Designing a minibinder against Peptidase S1

A protein surface that mixes aromatic rings with charged groups poses a chemical problem: a binder must cover the greasy parts while giving any charge it buries a partner to replace water. The target here, Peptidase S1 from Roseobacteraceae, offers such a site to a helical minibinder of 64 residues.

Target sequence: MMRRVIPCLLALAWPLAGGIGPALACPDPRAVPARWEAATGRDLWSPAVFPVEAGGDTLLSRCGVGGRGHVRSPPDFLFDLSRMGRYDRLHVRSNADCDTVLLLRDPAGRWHFDDDSGTGRTASLSLADPADGAYAIWVGTYRGRPCRARLTLETF

Starting binder sequence: NERDEYLTRKYMDLKGDLFPLDIDFDDYERRLEDFKNEVPRDSEFYYQYKLLKGFFDEKLRRQQ

Predicted complex (target, then binder):
């Protein structure tokens, strides 16, 4: 008869939410990124190149964050950037043999999107006065077909 | 390869020489055009040239 009942704490098990969540609906900057990186503005002075498979099934035009094409719900990258205050610009670009799209959420929670500012299959973003903090990045494709890409970060 | 290392070093030198407040604009422009003529037009180096050209043109505009 010394059985203590603590099922209320075990009710913390949320079995339903984890498996069914709307992770398939829209980009989620709080989801576990496919890749987490830390860097300083100094580290990015030389262009830093990251291979990535561009893709995803989430249609951006239905998500209210701006943009077109398809991304994954979790970020492809989360960059924890520090000592950015000495730099005027953070440049972010994707290169691939397909039409890539680039979605970024900056540390202030602002959304940035580009799909064709570069030559042909290159997307790029130039962020003025970059803040320290978390930069969530999605590398998608306009048509939704996956393709091999490279993501480059560079400070100026 | 040796050519890519050469062009990378030349890019990085040009990048570093652009952002000091006071630069020799005529000399920099010549160096920038030399770099343009050395890089394949379908390369990342040509994209890098265009980035530096854009920053240089803005810096020159602010002198006026």
């Amino acid at each position: 008869m010394m059985r203590r009942v603590i099922p209320c704490l075990l009710a913390l098990a949320w079995p339903l939410a984890g498996g069914i969540g709307p992770a398939l609906a829209c980009p989620d900057p709080r989801a576990v990124p496919a890749r987490w990186e830390a860097a300083t503005g100094r580290d990015l002075w030389s262009p830093a190149v990251f291979p990535v498979e561009a893709g995803g099934d989430t249609l951006l035009s239905r998500c209210g964050v701006g943009g077109r094409g398809h991304v994954r719900s979790p970020p492809d990258f989360l960059f924890d950037l520090s000592r950015m205050g000495r730099y005027d610009r953070l440049h972010v670009r994707s290169n691939a043999d397909c039409d890539t799209v680039l979605l970024l959420r900056d540390p202030a929670g602002r959304w940035h999107f580009d799909d064709d500012s570069g030559t042909g299959r290159t997307a790029s973003l130039s962020l003025a006065d970059p803040a320290d903090g978390a930069y969530a990045i999605w590398v998608g494709t306009y048509r939704g077909r996956p393709c091999r890409a490279r993501l480059t970060l560079e400070t100026f | 390869n040796e050519r890519d290392e050469y062009l990378t070093r030349k890019y990085m030198d040009l990048k570093g020489d652009l952002f000091p407040l006071d630069i020799d604009f005529d000399d920099y422009e010549r160096r920038l055009e030399d770099f343009k003529n050395e890089v394949p037009r379908d390369s990342e180096f040509y994209y890098q040239y265009k980035l530096l050209k854009g920053f240089f043109d803005e810096k020159l505009r602010r002198q006026q």

Every structure and every change in binding described here comes from computation, not measurement.

In the starting model, the binder's first helix brings Tyr11, Met12, Lys15 and Phe19 to the target's Trp45, Ser46, Pro47 and strand residues Glu154 to Phe156. Its third helix presents Glu44, Tyr47, Leu51 and Phe55 to the target's Arg89, His91, Arg93 and Phe156. Each step applies three binder edits together to the best design so far, initially the starting sequence, and is compared with that design.

Step 1. Problem: What do p.Tyr11Asp, p.Met12Ser and p.Lys15Leu do in the first helix? Solution: Predicted affinity decreases sharply, and the edits are dropped. The variant cannot be placed reliably on the target. Originally, Tyr11 touches the target's Pro47 and hydrogen-bonds to Glu154, while Met12 rests against Trp45 and Ser46. Lys15 lies along the target's Trp45 and Phe156, hydrogen-bonds to the backbone of Trp45 and Thr155, and forms a salt bridge with Glu154. Shorter side chains and a lost positive charge probably undo this network.

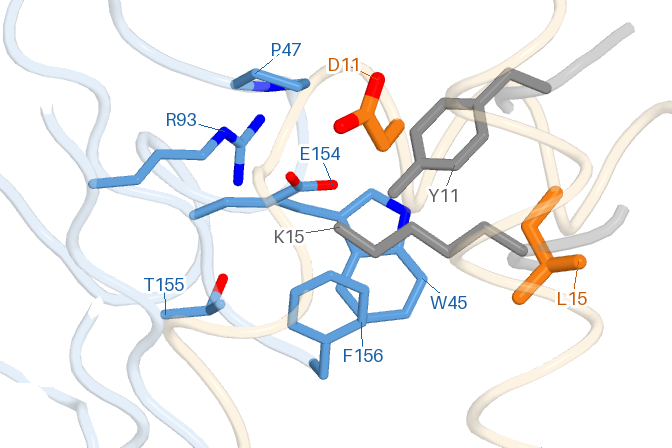
p.Lys15Leu and p.Tyr11Asp are laid onto the earlier pose near the target's Trp45, Glu154 and Phe156, with old side chains gray, new ones orange and target residues blue. Dashes in these pictures mark polar contacts in a single prediction; only those that persist from model to model count as bonds in the text.

Step 2. Problem: How does the binder respond to p.Leu7Tyr and p.Thr8Ser in the first helix, with p.Tyr28Leu in the second? Solution: Predicted affinity increases, making this the best design so far, and all three edits carry forward. None of these positions holds a steady contact with the target before or after. An effect on the binder's own fold is possible, but their contacts do not explain the gain.

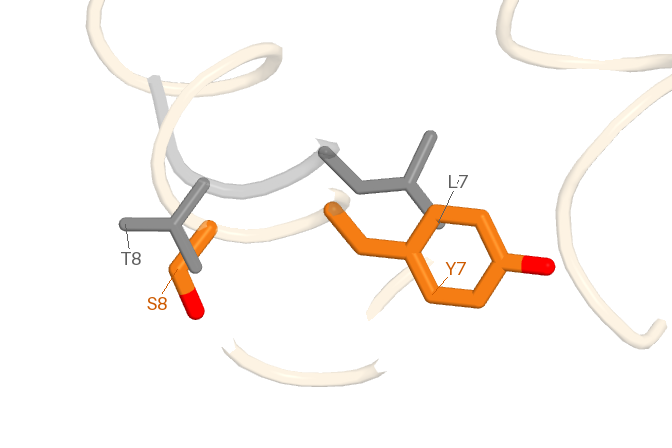
p.Leu7Tyr and p.Thr8Ser are shown, with no target residue near enough to draw.

Step 3. Problem: What follows from p.Asp13Arg in the first helix, p.Leu21Arg in the next loop and p.Leu60Arg in the third helix? Solution: Predicted affinity is essentially unchanged, so the edits are not kept. Neither the old residues nor the arginines engage the target steadily, suggesting that the added positive charge finds no partner there.

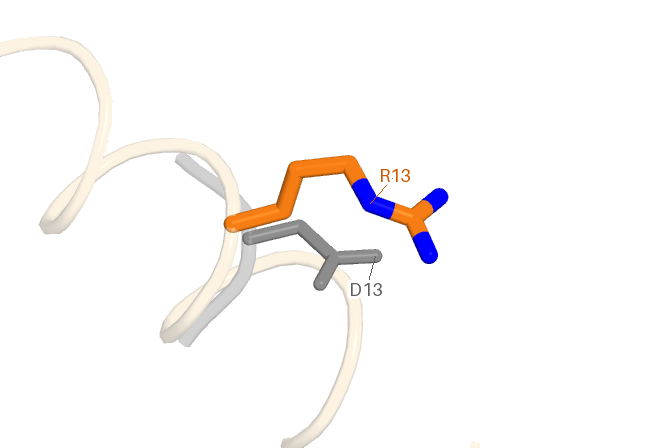
p.Asp13Arg is shown, with no target residue in drawing range.

Step 4. Problem: How does the third helix fare with p.Gln48Asn, p.Lys50Glu and p.Leu51Phe? Solution: A large decrease in predicted affinity rules the set out. Asn48 hydrogen-bonds to the target's Arg93, which Gln48 only brushed; Glu50 newly grazes Thr119; and Phe51 meets His91 as leucine did. However, the binder's Tyr47 loses its hold on the target's His91 and Arg93, and Glu44 loses its salt bridge to Arg93. The new hydrogen bond apparently cannot repay these losses.

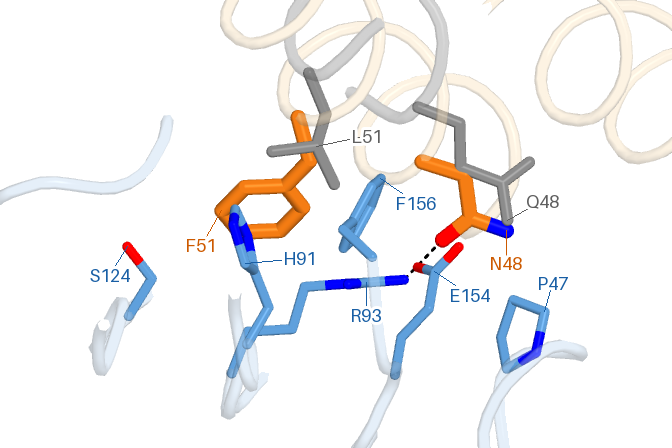
p.Leu51Phe and p.Gln48Asn are shown with the target's His91, Arg93 and Phe156.

Step 5. Problem: What is the effect of p.Lys15Glu, p.Phe19Ser and p.Leu52Val? Solution: Predicted affinity decreases steeply, and the variant is discarded. No dependable bound arrangement emerges. Glu15 would bring a negative charge toward the target's Glu154, and serine is too small to cover Trp45 and Phe156 as the binder's Phe19 does. Leu52 only skims the target's Phe156, so its replacement seems the least likely cause.

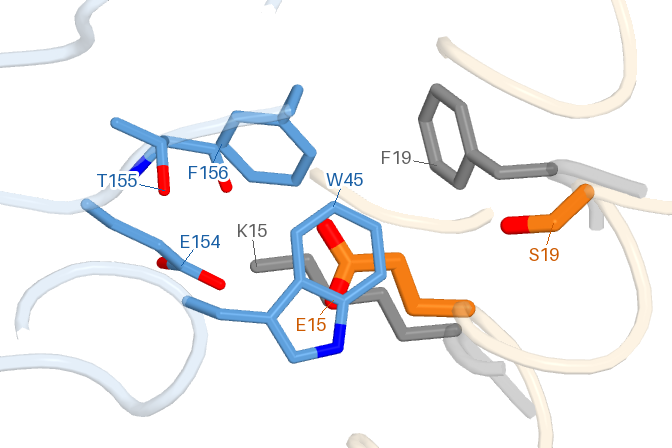
p.Lys15Glu and p.Phe19Ser are overlaid on the earlier pose beside the target's Trp45, Glu154 and Phe156.

Step 6. Problem: What happens with p.Tyr47Ser, p.Leu51Thr and p.Leu52Met, all in the third helix? Solution: The predicted decrease in affinity is large, and none is retained. Tyr47 spans the target's His91, Arg93 and Thr122, whereas Ser47 only hydrogen-bonds to Arg93. Thr51 keeps the contact with His91 and adds Phe156, which Met52, like leucine, merely grazes. The binder's Glu44 switches its salt bridge from Arg93 to Arg150. Losing the broad tyrosine ring plausibly outweighs the new contacts.

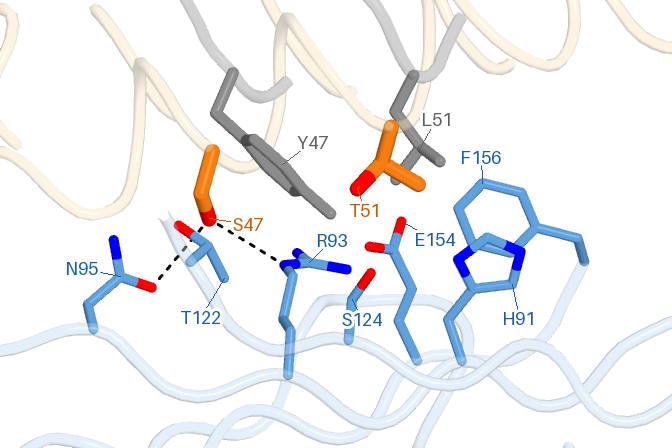
p.Tyr47Ser and p.Leu51Thr appear with the target's His91, Arg93, Thr122 and Phe156.

Step 7. Problem: What comes of p.Lys10Arg in the first helix, with p.Pro20Lys and p.Leu21Arg in the following loop? Solution: Affinity is predicted to increase, and this becomes the best design so far, keeping all three edits. These positions lack steady target contacts in either version, so the cause is unclear; p.Leu21Arg also appeared in step 3 with no net gain. In the new model, the binder's Tyr47 also hydrogen-bonds to the target's Ser124, and Glu44 has no steady partner.

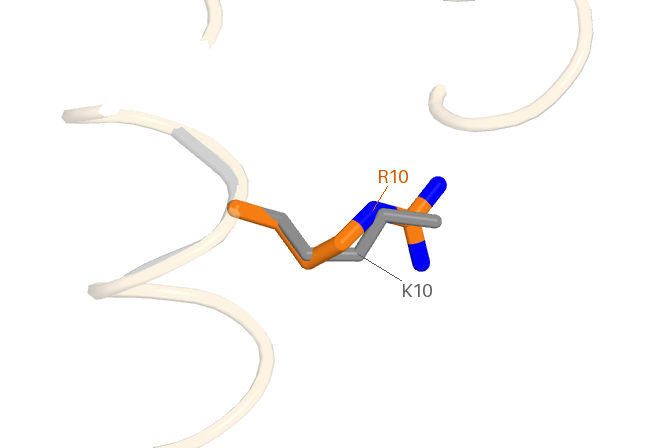
p.Lys10Arg is shown, with no target residue close enough to include.

Step 8. Problem: How do p.Tyr11Arg, p.Glu44Trp and p.Leu51Phe affect binding? Solution: They decrease predicted affinity greatly and are set aside. Arg11 forms a salt bridge with the target's Glu154, but gives up tyrosine's contact with Pro47 and approaches the like-charged Arg93. Trp44 reaches the target's Thr152, Phe51 adds Arg93 and Phe156, and Gln48 hydrogen-bonds to Arg93. As in step 4, the binder's Tyr47 loses His91 when Phe51 is present, so crowding may add to charge repulsion.

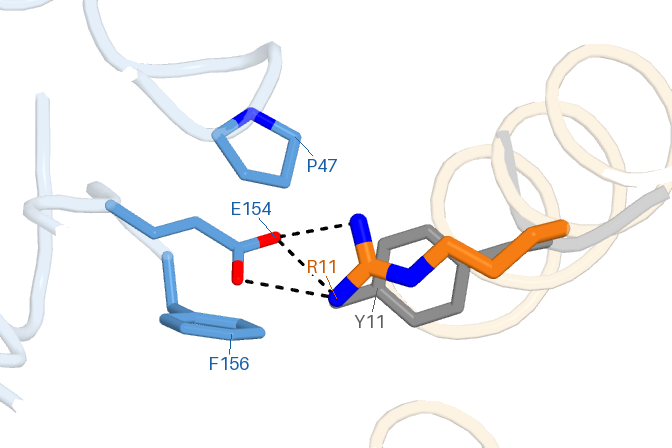
p.Tyr11Arg is drawn with the target's Pro47, Glu154 and Phe156.

Step 9. Problem: Where do p.Lys15Ile, p.Phe19His and p.Tyr47Pro lead? Solution: Predicted affinity decreases markedly, and the best design so far stands. The variant's position on the target is uncertain. Isoleucine lacks lysine's charged tip, histidine is a more polar cover for the target's Trp45 and Phe156, and proline removes the Tyr47 ring while potentially distorting the third helix. Any of these could contribute.

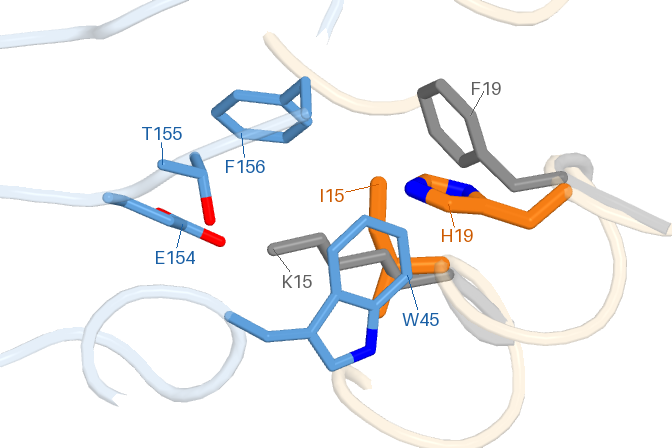
p.Phe19His and p.Lys15Ile are placed on the earlier pose near the target's Trp45, Glu154 and Phe156.

Step 10. Problem: What do p.Tyr47Gln, p.Leu51Ala and p.Phe55Trp do along the third helix? Solution: Predicted affinity decreases, so they are not adopted. Gln47 trades tyrosine's broad contacts for a hydrogen bond to the target's Thr122, and Ala51 scarcely reaches His91 and Phe156. Trp55 preserves phenylalanine's contacts with the target's Arg89 and Phe156 and adds Asp88. The larger ring seems insufficient to offset the thinner packing nearby.

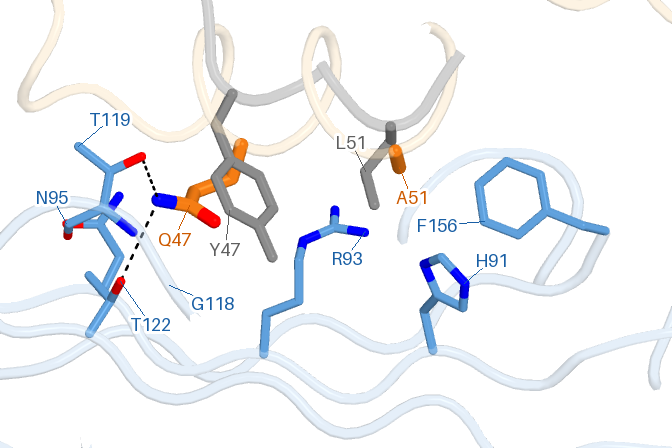
p.Tyr47Gln and p.Leu51Ala are shown with the target's His91, Arg93, Thr122 and Phe156.

Step 11. Problem: What results from p.Tyr11Phe, p.Lys15Glu and p.Glu44Asn? Solution: Predicted affinity shows a steep decrease, and the edits are abandoned. The modelled complex is unreliable. Phe11 lacks the hydroxyl that bonds to the target's Glu154, and Glu15 would repel that same residue. Since the binder's Glu44 has no steady contact to lose, the first-helix edits are the likelier cause.

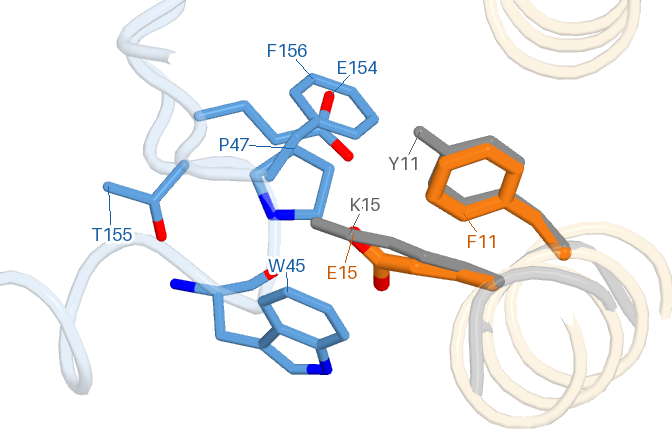
p.Lys15Glu and p.Tyr11Phe are superimposed on the earlier pose by the target's Trp45, Pro47 and Glu154.

Step 12. Problem: How does the design respond to p.Tyr11Pro, p.Lys15Leu and p.Leu52Phe? Solution: Affinity is predicted to decrease heavily, and nothing carries forward. No trustworthy placement is found. Neither Pro11 nor Leu15 has a side chain able to hydrogen-bond to the target's Glu154, and proline may bend the first helix. Whether Phe52 alters leucine's faint contact with the target's Phe156 cannot be judged.

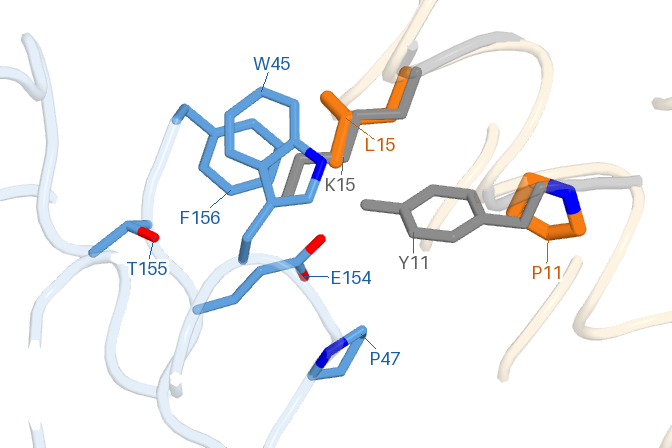
p.Lys15Leu and p.Tyr11Pro are set on the earlier pose with the target's Trp45, Pro47 and Glu154.

Step 13. Problem: What is the outcome of p.Met12Asn, p.Glu44Thr and p.Phe55Lys? Solution: Predicted affinity decreases greatly, so the set is dropped. Asn12 loses methionine's contact with the target's Trp45 and only brushes Ser46 and Pro47. Lys55 holds neither Arg89 nor Phe156, where phenylalanine met both. Thr44 gains the target's Asn95 and Gln48 hydrogen-bonds to Arg93, but these polar contacts apparently cannot replace the lost nonpolar packing.

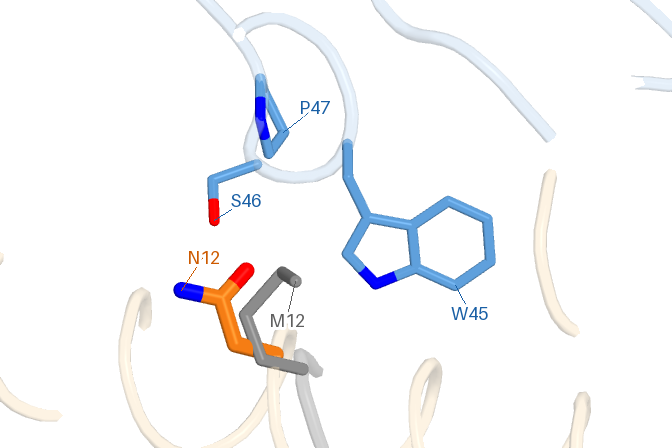
p.Met12Asn appears with the target's Trp45, Ser46 and Pro47.

Step 14. Problem: What do p.Lys15Met, p.Glu44Asp and p.Leu51Ser bring? Solution: They bring a large decrease in predicted affinity and are discarded. The binder's placement is again doubtful. Methionine mimics lysine's long carbon chain but not its charged tip, suggesting that shape alone is insufficient at position 15. However, Ser51 also removes leucine's bulk beside the target's His91, while Asp44 shortens a residue with no steady partner.

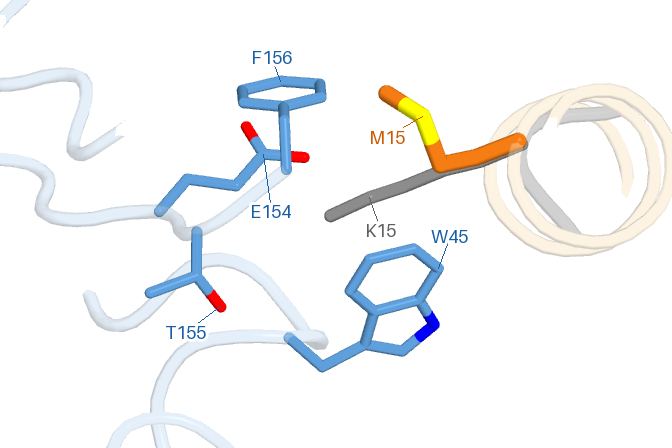
p.Lys15Met is laid onto the earlier pose among the target's Trp45, Glu154, Thr155 and Phe156.

Step 15. Problem: How do p.Tyr11Trp, p.Glu44Asp and p.Leu52Phe fare together? Solution: Predicted affinity decreases sharply, leaving the best design so far in place. Trp11 keeps tyrosine's contacts with the target's Pro47 and Glu154, hydrogen bond included, and adds Phe156. Asp44 gains the target's Asn95 and a salt bridge to Arg150. Against this, Phe52 no longer grazes Phe156 and the binder's Tyr47 loses His91. The contacts do not readily explain so large a loss.

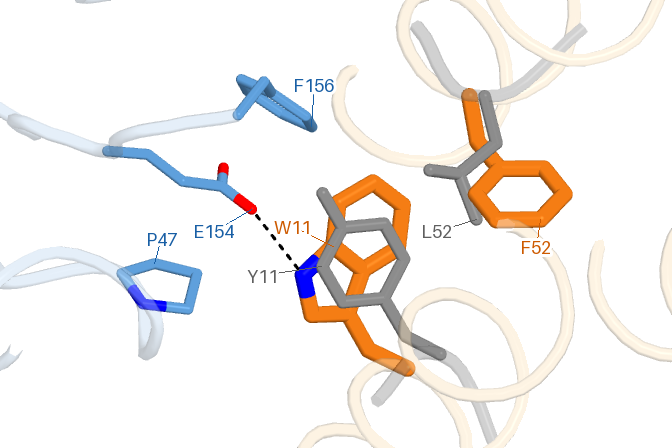
p.Tyr11Trp and p.Leu52Phe are drawn with the target's Pro47, Glu154 and Phe156.

Step 16. Problem: What follows from p.Phe19Glu, p.Glu44Lys and p.Phe55Tyr? Solution: A steep decrease in affinity is predicted, and the edits are not kept. Glu19 still touches the target's Trp45 but loses Phe156, and Lys44 finds no steady partner. Tyr55 keeps Phe156 and hydrogen-bonds to Asp88, but leaves Arg89, which now forms a salt bridge with the binder's Glu58. Putting a charge against the target's aromatic patch is a plausible cost.

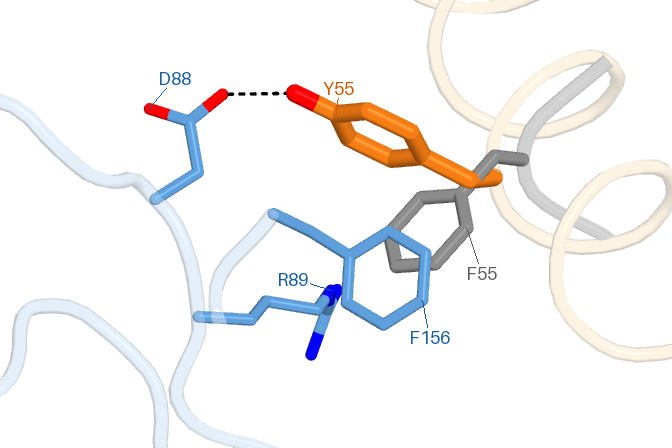
p.Phe55Tyr is shown with the target's Asp88, Arg89 and Phe156.

Step 17. Problem: What happens with p.Met12Leu, p.Lys15Glu and p.Gln48Tyr? Solution: Predicted affinity decreases by a wide margin, and the variant is set aside. No convincing complex is modelled. Leu12 remains nonpolar, and Tyr48 replaces a residue that only skims the target's Pro47 and Arg93. Charge reversal beside the target's Glu154 is the leading suspect, as in steps 5 and 11.

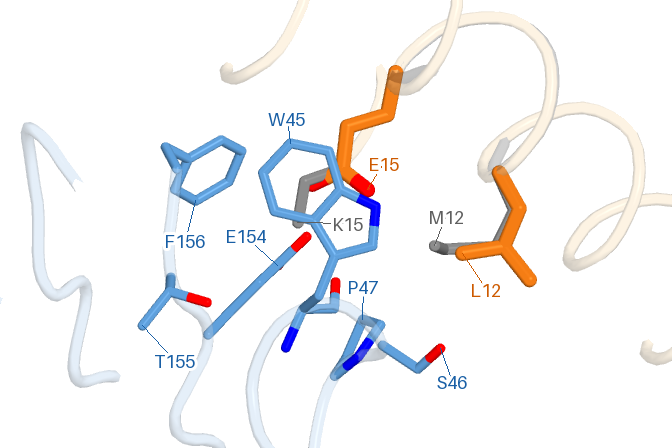
p.Lys15Glu and p.Met12Leu are overlaid on the earlier pose near the target's Trp45, Ser46 and Glu154.

Step 18. Problem: What is the effect of p.Lys15His, p.Phe19Leu and p.Phe55Trp? Solution: There is a large decrease in predicted affinity, and the edits are dropped. The bound arrangement is uncertain. Histidine is shorter than lysine and mostly uncharged, and Leu19 offers the target's Trp45 and Phe156 no ring. Trp55 kept its contacts in step 10, so the first-helix edits seem more likely responsible.

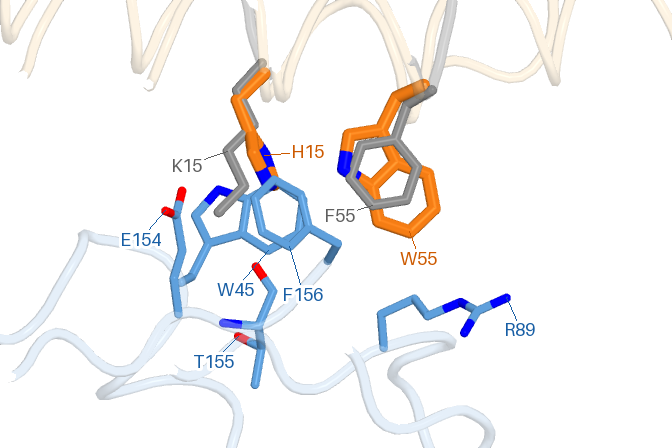
p.Lys15His and p.Phe55Trp are placed on the earlier pose with the target's Trp45, Arg89, Glu154 and Phe156.

The best design overall comes from step 7 and carries p.Leu7Tyr, p.Thr8Ser, p.Lys10Arg, p.Pro20Lys, p.Leu21Arg and p.Tyr28Leu. Its predicted affinity is far higher than the starting design's and its interface is modelled with confidence, although none of these edited residues contacts the target steadily.

Final binder sequence: NERDEYYSRRYMDLKGDLFKRDIDFDDLERRLEDFKNEVPRDSEFYYQYKLLKGFFDEKLRRQQ

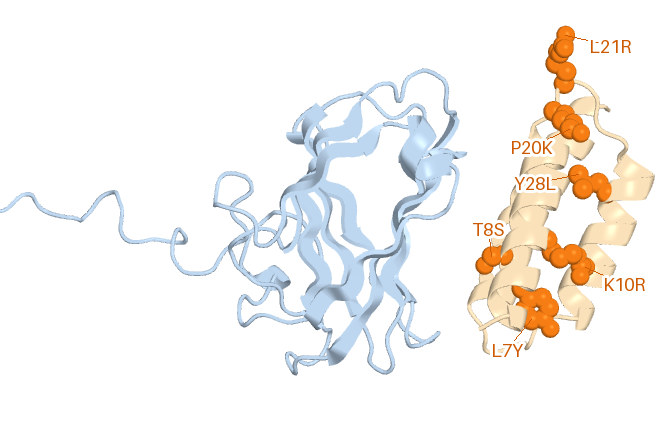
The whole final complex shows the target in pale blue, the binder in pale orange and the side chains that differ from the start as orange spheres.

What does this target want from a binder? Because edits always come in groups, each position's role is an inference. On the binder's first helix, the predictions most consistently favor Lys15, with its long chain against the target's Trp45 and Phe156 and its positive tip by Glu154 and the nearby backbone; every variant replacing it loses a reliable placement. They also favor Tyr11 as a hydrogen-bonding ring by the target's Pro47 and Glu154, Met12 as a flexible nonpolar contact for Trp45, and Phe19 as an aromatic cover for Trp45 and Phe156.

On the binder's third helix, the predictions favor the broad ring and hydroxyl of Tyr47 across the target's His91, Arg93, Thr122 and Ser124, the medium-sized nonpolar Leu51 against His91, and the aromatic Phe55 against Arg89 and Phe156. They argue against removing or reversing the charge at binder position 15, shrinking or charging the nonpolar contact residues, and displacing Tyr47 for a new hydrogen bond or salt bridge. The predicted gains come from keeping these interface residues intact and editing elsewhere.